Side-chain changes in a nanobody against a 2Fe-2S domain protein

A leucine in a surface loop, with an arginine and a histidine nearby, marked the site studied here on a 2Fe-2S iron-sulfur cluster binding domain-containing protein from Sphingomonadales. The binder was a nanobody. All structures and binding effects came from computation, and none was measured.

Target sequence: MTAPPADFVVRLARSGATVAVGPADTILRALARAGVHIPHNCTAGICGICETRVLAGEPLHRDQIIDRCTTGARHRIMPCCSRSRSAELVLDL

Starting nanobody: QVQLQESGGGSVQPGGSLTLSCAASGYTDSINVIGWFRQAPGKENEGVAAILLKVDYITYADSVKGRFTISRDNAKDTVYLRMNSLKPEDTAIYYCASGDYVGLDPEEYDYWGQGTQVTVSS

Predicted starting complex, target first:
Amino acid sequence: MTAPPADFVVRLARSGATVAVGPADTILRALARAGVHIPHNCTAGICGICETRVLAGEPLHRDQIIDRCTTGARHRIMPCCSRSRSAELVLDL
Amino acid sequence: QVQLQESGGGSVQPGGSLTLSCAASGYTDSINVIGWFRQAPGKENEGVAAILLKVDYITYADSVKGRFTISRDNAKDTVYLRMNSLKPEDTAIYYCASGDYVGLDPEEYDYWGQGTQVTVSS
Repeated sequence: MTAPPADFVVRLARSGATVAVGPADTILRALARAGVHIPHNCTAGICGICETRVLAGEPLHRDQIIDRCTTGARHRIMPCCSRSRSAELVLDL
Repeated sequence: QVQLQESGGGSVQPGGSLTLSCAASGYTDSINVIGWFRQAPGKENEGVAAILLKVDYITYADSVKGRFTISRDNAKDTVYLRMNSLKPEDTAIYYCASGDYVGLDPEEYDYWGQGTQVTVSS
């Protein structure tokens, strides 16, 4: 048996590294513990500074900025508050 | 600018195999995603498989999972689509395309090859 599963995994497209994101964690915090720092300010999903491109996977949006009804929404994410519907997200980091 | 050229199409009997190649040239270091698409007469262009080249993240259409395999050869700037267990409904013109995002939506791809015909008939 492996360790208890993370809620999902983030893969960093520029380095190839993967970072597990647990149920009680945020993408932003999990990346920070792995040494990857995204610009941020509000961390509440209202300022947009942390916005990151999603190259693959299905984001679960919890921010107040991205229009979920647009096709472009699946290519954007606010890592400070949003999560993933898919087991893996690939971010342009 | 990126230029894409498909090859490897042809005719095969049901149950047969073919491997398509997509050779990239031009600004190949800028290519992020290669996707394979197909269009049969009277049907819409549909996504078959796609690969994010930097990390080998791959997706397939449900209709081809288990039968088709996408892969690449970094030394030759070439992406392959190995098609096994071919069926008459796989008959189509196959295209490779490049874009920034992994997916099976042809509208999200920027550069397209000329296409190669695959015919599966008894």

Numbering ran sequentially along each chain, without an antibody scheme. At the start, the binder's CDR2 loop lay against the target's Arg11, Ala13, Leu55, Ala56, Glu88 and Val90, while CDR3 met Arg53 through Ala56, Arg74 and His75. Each round made one change to the template, meaning the best design so far.

Round 1 changed isoleucine 34 to methionine in CDR1. Put simply, the binder was predicted to stick about as tightly as before. Neither side chain made lasting contact with the target, and although some contacts shifted elsewhere, the template kept Ile34.

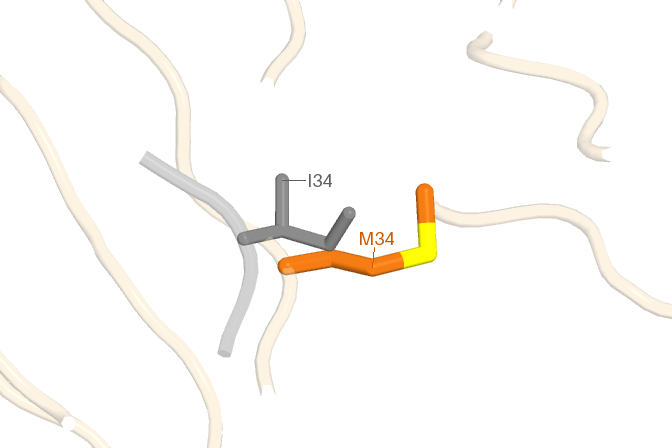
Isoleucine 34 (gray) to methionine (orange), with no target residue near enough to appear in the blue used for the target in close-ups. These views use one predicted model apiece and draw its polar contacts as dashes; some don't hold up in repeat predictions, and the text doesn't count them.

Round 2 changed asparagine 32 to arginine in CDR1, which made the modelled nanobody bind better. Asn32 had only grazed the target's Leu55, whereas the longer, positive arginine formed a salt bridge with its Asp92. That pairing, or the accompanying shift in CDR2 contacts, may have outweighed the nearby positive charges of the target's Arg14 and Arg53. Arg32 entered the template.

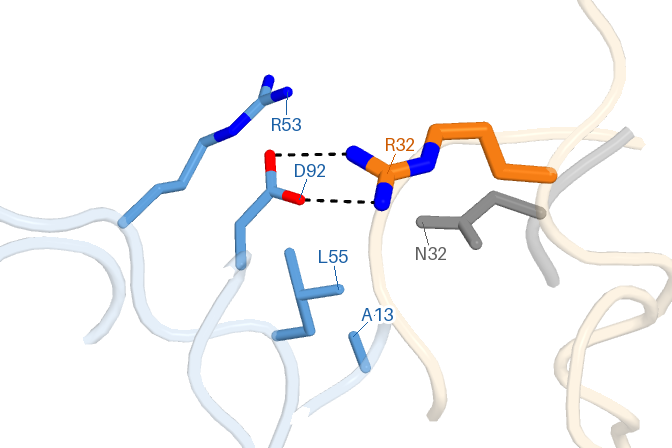
Asparagine 32 to arginine, with the target's Ala13, Arg53, Leu55 and Asp92.

Round 3 changed tyrosine 101 to tryptophan in CDR3. Against the template, the computed outcome was negative for binding. Tyr101 had rested on the target's Arg53, Leu55 and His75, but tryptophan could not be placed reliably. Its larger ring may have fitted poorly, and Tyr101 stayed.

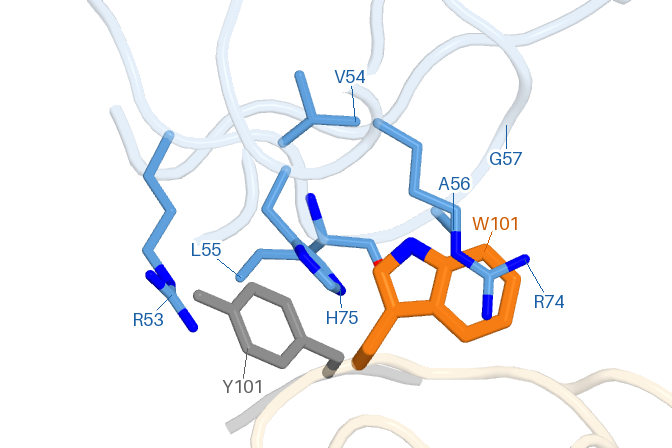
Tyrosine 101 to tryptophan, with target residues including Arg53, Leu55 and His75.

Round 4 changed glutamate 108 to tyrosine in CDR3, and the binder was predicted to stick less tightly. Glu108 had made a salt bridge to the target's Arg74 and a hydrogen bond to its His75, while the neutral ring merely leaned on Arg74. The binder's Arg32 also lost its salt bridge. Packing apparently could not replace these polar contacts, and the change was dropped.

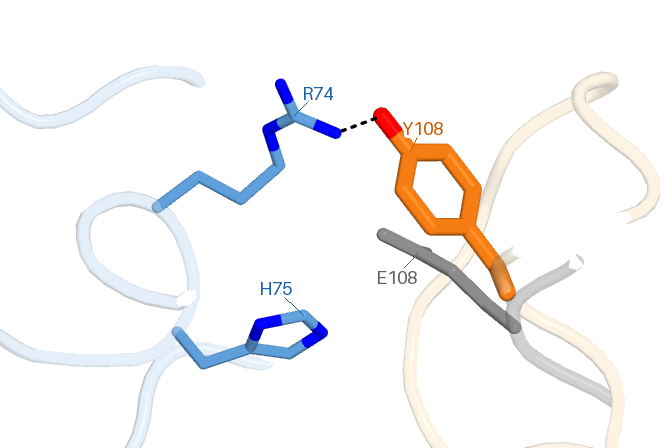
Glutamate 108 to tyrosine, with the target's Arg74 and His75.

Round 5 changed tyrosine 101 to glutamine, which made the nanobody bind far worse in the prediction. No dependable placement emerged for glutamine, so losing the ring's broad contact with the target's Arg53, Leu55 and His75 was only a plausible cause. The template stood.

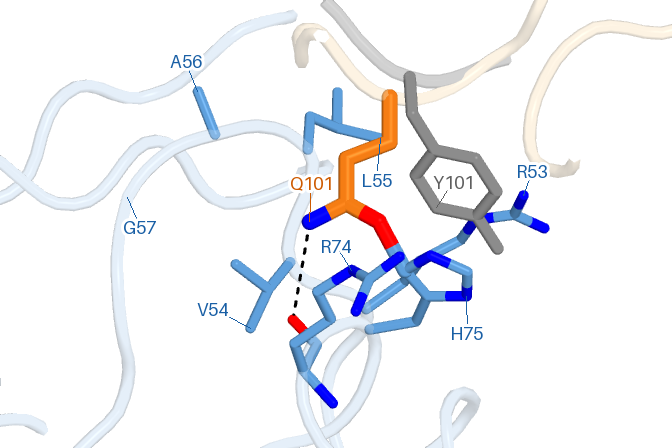
Tyrosine 101 to glutamine, with the target's Arg53 through Gly57, Arg74 and His75.

Round 6 changed the binder's valine 55 to isoleucine in CDR2. Compared with the template, the computed effect on binding was positive. Valine had touched the target's Ser15 and Gly16, and isoleucine kept both while reaching Arg11 and Ala13. The extra carbon probably let a similar branched shape cover more surface. Ile55 was carried forward.

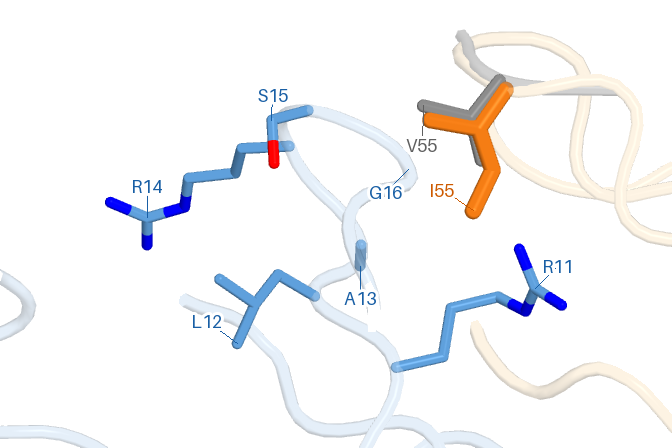
Valine 55 to isoleucine, with the target's Arg11 through Gly16.

Round 7 changed valine 102 to alanine in CDR3. In short, the predicted grip loosened. Both residues made a backbone-to-backbone hydrogen bond with the target's Leu55, and contacts elsewhere were both gained and lost, leaving no clear explanation. The template retained Val102.

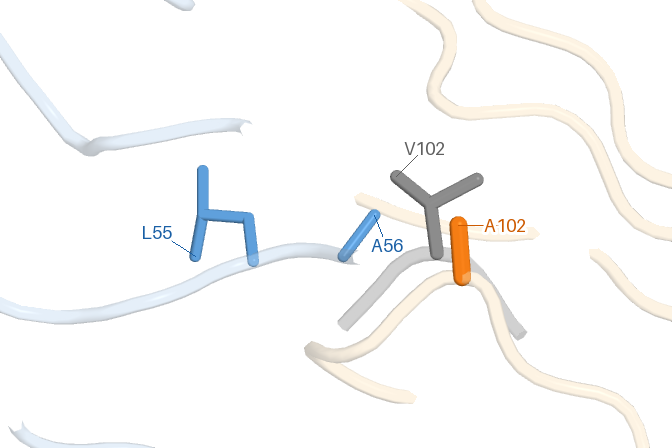
Valine 102 to alanine, with the target's Leu55 and Ala56.

Round 8 changed tyrosine 57 to leucine in CDR2, and the modelled nanobody bound far worse. Tyr57 had spread across the target's Arg11, Glu88 and Val90, whereas leucine reached only Val90. A broad ring with a polar tip seemed better suited to this mix of charged and nonpolar strand residues, and Tyr57 stayed.

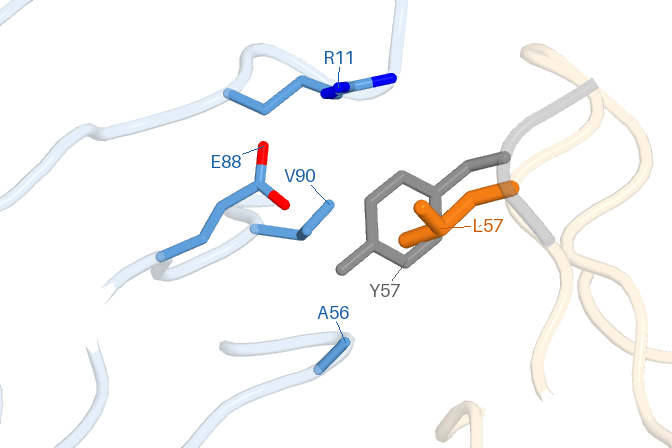
Tyrosine 57 to leucine, with the target's Arg11, Ala56, Glu88 and Val90.

Round 9 changed aspartate 100 to tryptophan in CDR3. Relative to the template, computed binding was essentially flat. In that template Asp100 only brushed the target's Arg53 and Leu55, while tryptophan lay against both and against His75. Losses elsewhere, including the salt bridge from the binder's Arg32, may have cancelled the added packing. Asp100 remained.

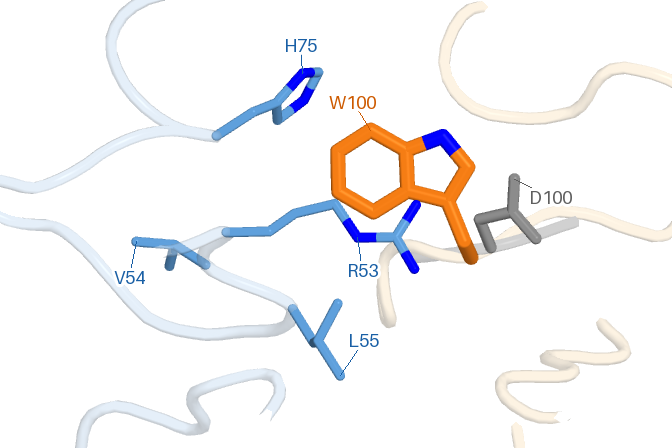
Aspartate 100 to tryptophan, with the target's Arg53, Val54, Leu55 and His75.

Round 10 changed tyrosine 101 to aspartate, and the binder was predicted to stick far less tightly. Aspartate still touched the target's Leu55 and His75, and it even formed a salt bridge with Arg53 and a hydrogen bond with His75. These contacts did not explain the drop, though stripping water from a charged group can cost more than its new bonds repay. The change was discarded.

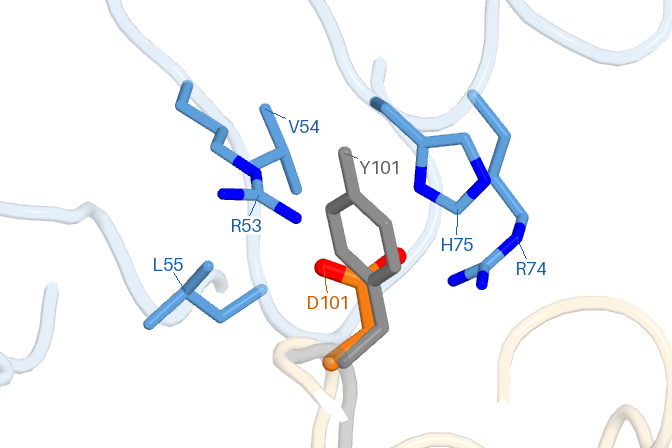
Tyrosine 101 to aspartate, with target residues including Arg53, Leu55 and His75.

Round 11 changed lysine 54 to tyrosine in CDR2, which made predicted binding far worse. Lys54 had lain against the target's Arg14, and tyrosine added Ala13 and Leu55, while the binder's Glu108 lost its packing against the target's His75. Nothing here clearly accounted for so large a fall, and the template kept Lys54.

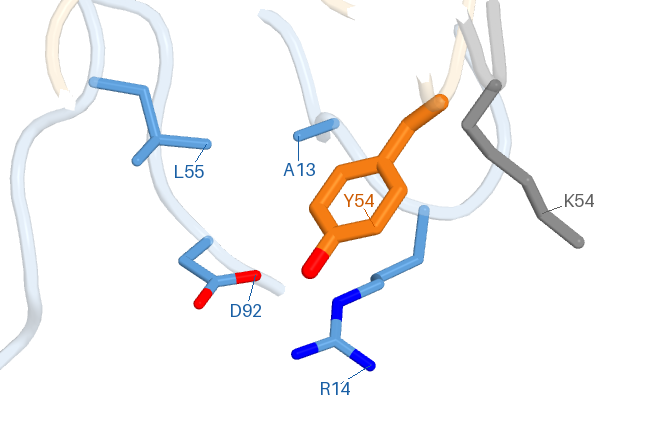
Lysine 54 to tyrosine, with the target's Ala13, Arg14, Leu55 and Asp92.

Round 12 changed tyrosine 101 to methionine. Against the template, the computed outcome was strongly negative for binding. Methionine's position was too uncertain to interpret, but a flexible nonpolar chain seemed a poor substitute for a flat ring on the target's Arg53, Leu55 and His75. Tyr101 remained.

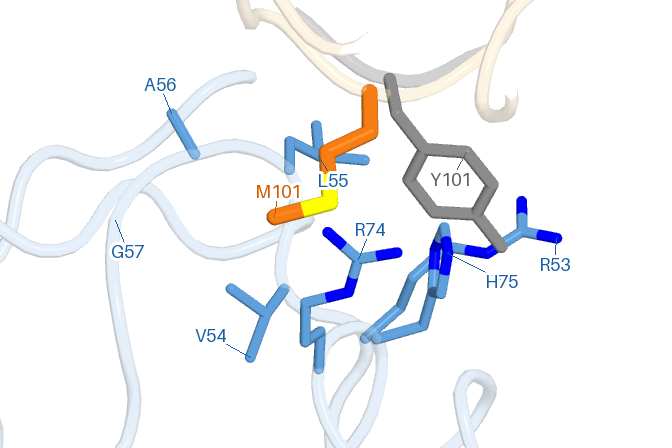
Tyrosine 101 to methionine, with the target's Arg53 through Gly57, Arg74 and His75.

Round 13 changed glutamate 108 to arginine. Put simply, the binder was expected to hold on far less tightly. Arginine had no trustworthy placement, but reversing the charge presumably replaced glutamate's attraction to the target's Arg74 with repulsion. Glu108 was retained.

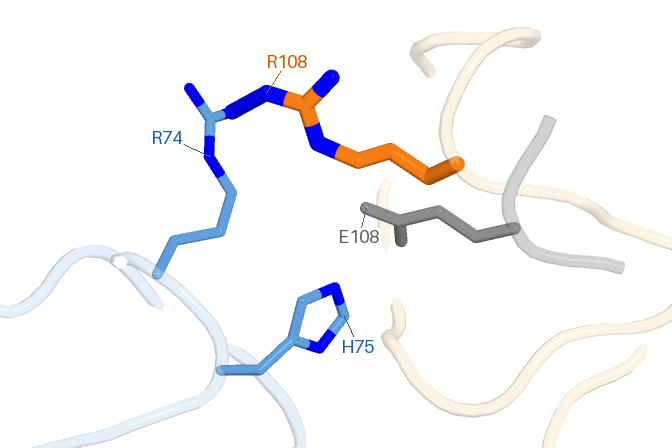
Glutamate 108 to arginine, with the target's Arg74 and His75.

Round 14 changed tyrosine 101 to histidine, and the modelled nanobody bound far worse. Where tyrosine had covered the target's Arg53, Leu55 and His75, histidine could not be located with confidence. Taken with the tryptophan result, this suggested that aromatic character alone was insufficient and that size and shape mattered. The template was unchanged.

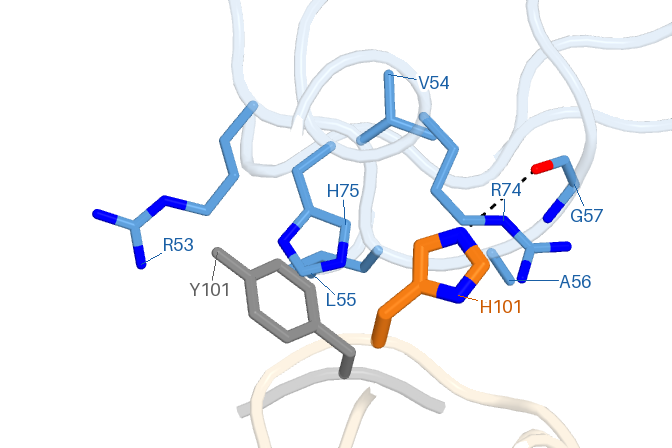
Tyrosine 101 to histidine, with target residues including Arg53, Leu55 and His75.

Round 15 changed glycine 103 to tryptophan in CDR3. Compared with the template, the computed outcome was positive for binding. Glycine had made no stable contact, whereas tryptophan settled against the target's Val54 through Gly57, Arg74 and His75, and hydrogen-bonded to the backbone of Gly57. The indole probably filled unused space, with its ring NH offering a hydrogen-bond donor. Trp103 joined the template.

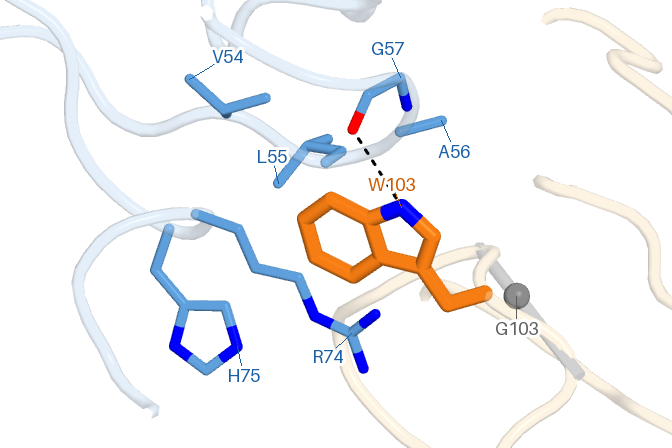
Glycine 103 to tryptophan, with the target's Val54 through Gly57, Arg74 and His75.

Round 16 changed valine 102 to methionine, and the binder was predicted to stick more tightly. Methionine kept valine's backbone hydrogen bond to the target's Leu55 and its contact with Ala56, while the binder's Tyr57 picked up contact with the target's Glu88. The unchanged local contacts offered no explanation, although the alanine result also pointed to a preference for more nonpolar bulk. Met102 was kept.

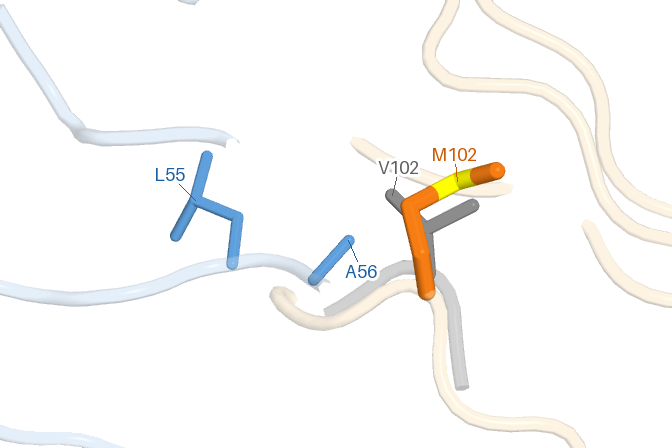
Valine 102 to methionine, with the target's Leu55 and Ala56.

The best design overall combined Arg32, Ile55, Met102 and Trp103. It was predicted to bind far better than the starting nanobody, through a confidently modelled interface.

Final nanobody: QVQLQESGGGSVQPGGSLTLSCAASGYTDSIRVIGWFRQAPGKENEGVAAILLKIDYITYADSVKGRFTISRDNAKDTVYLRMNSLKPEDTAIYYCASGDYMWLDPEEYDYWGQGTQVTVSS

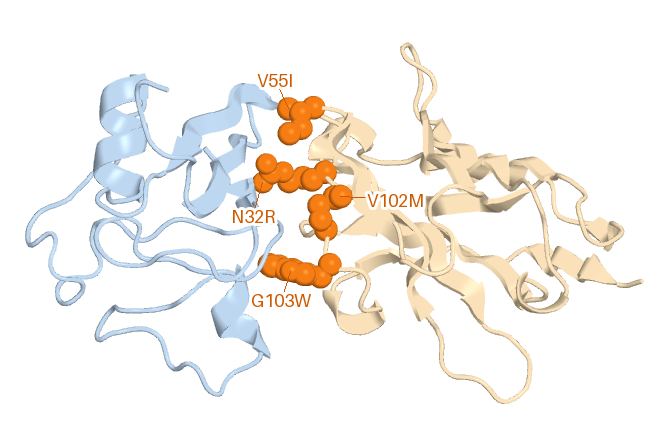
The final complex, with the target pale blue, the binder pale orange and the side chains that differ from the start as orange spheres.

The predictions favored a binder whose CDR3 covered the target's surface around Leu55 and His75. That meant tyrosine at 101, methionine at 102 with its backbone bonded to the target's Leu55, and tryptophan at 103. They also favored an acid at 108 facing the target's Arg74, which paired with the binder's Asp105 as well in the final model. In CDR2, isoleucine at 55 and tyrosine at 57 suited the surface around the target's Arg11, supported by the binder's Leu52 and Lys54. In CDR1, arginine at 32 reached the target's Asp92.

The predictions disfavored every replacement tried for the binder's Tyr101, along with tyrosine or arginine at 108, leucine at 57, alanine at 102 and tyrosine at 54. Extra contacts alone were an unreliable guide. The computed gains came from enlarging small or medium side chains while leaving the established tyrosines and Glu108 in place.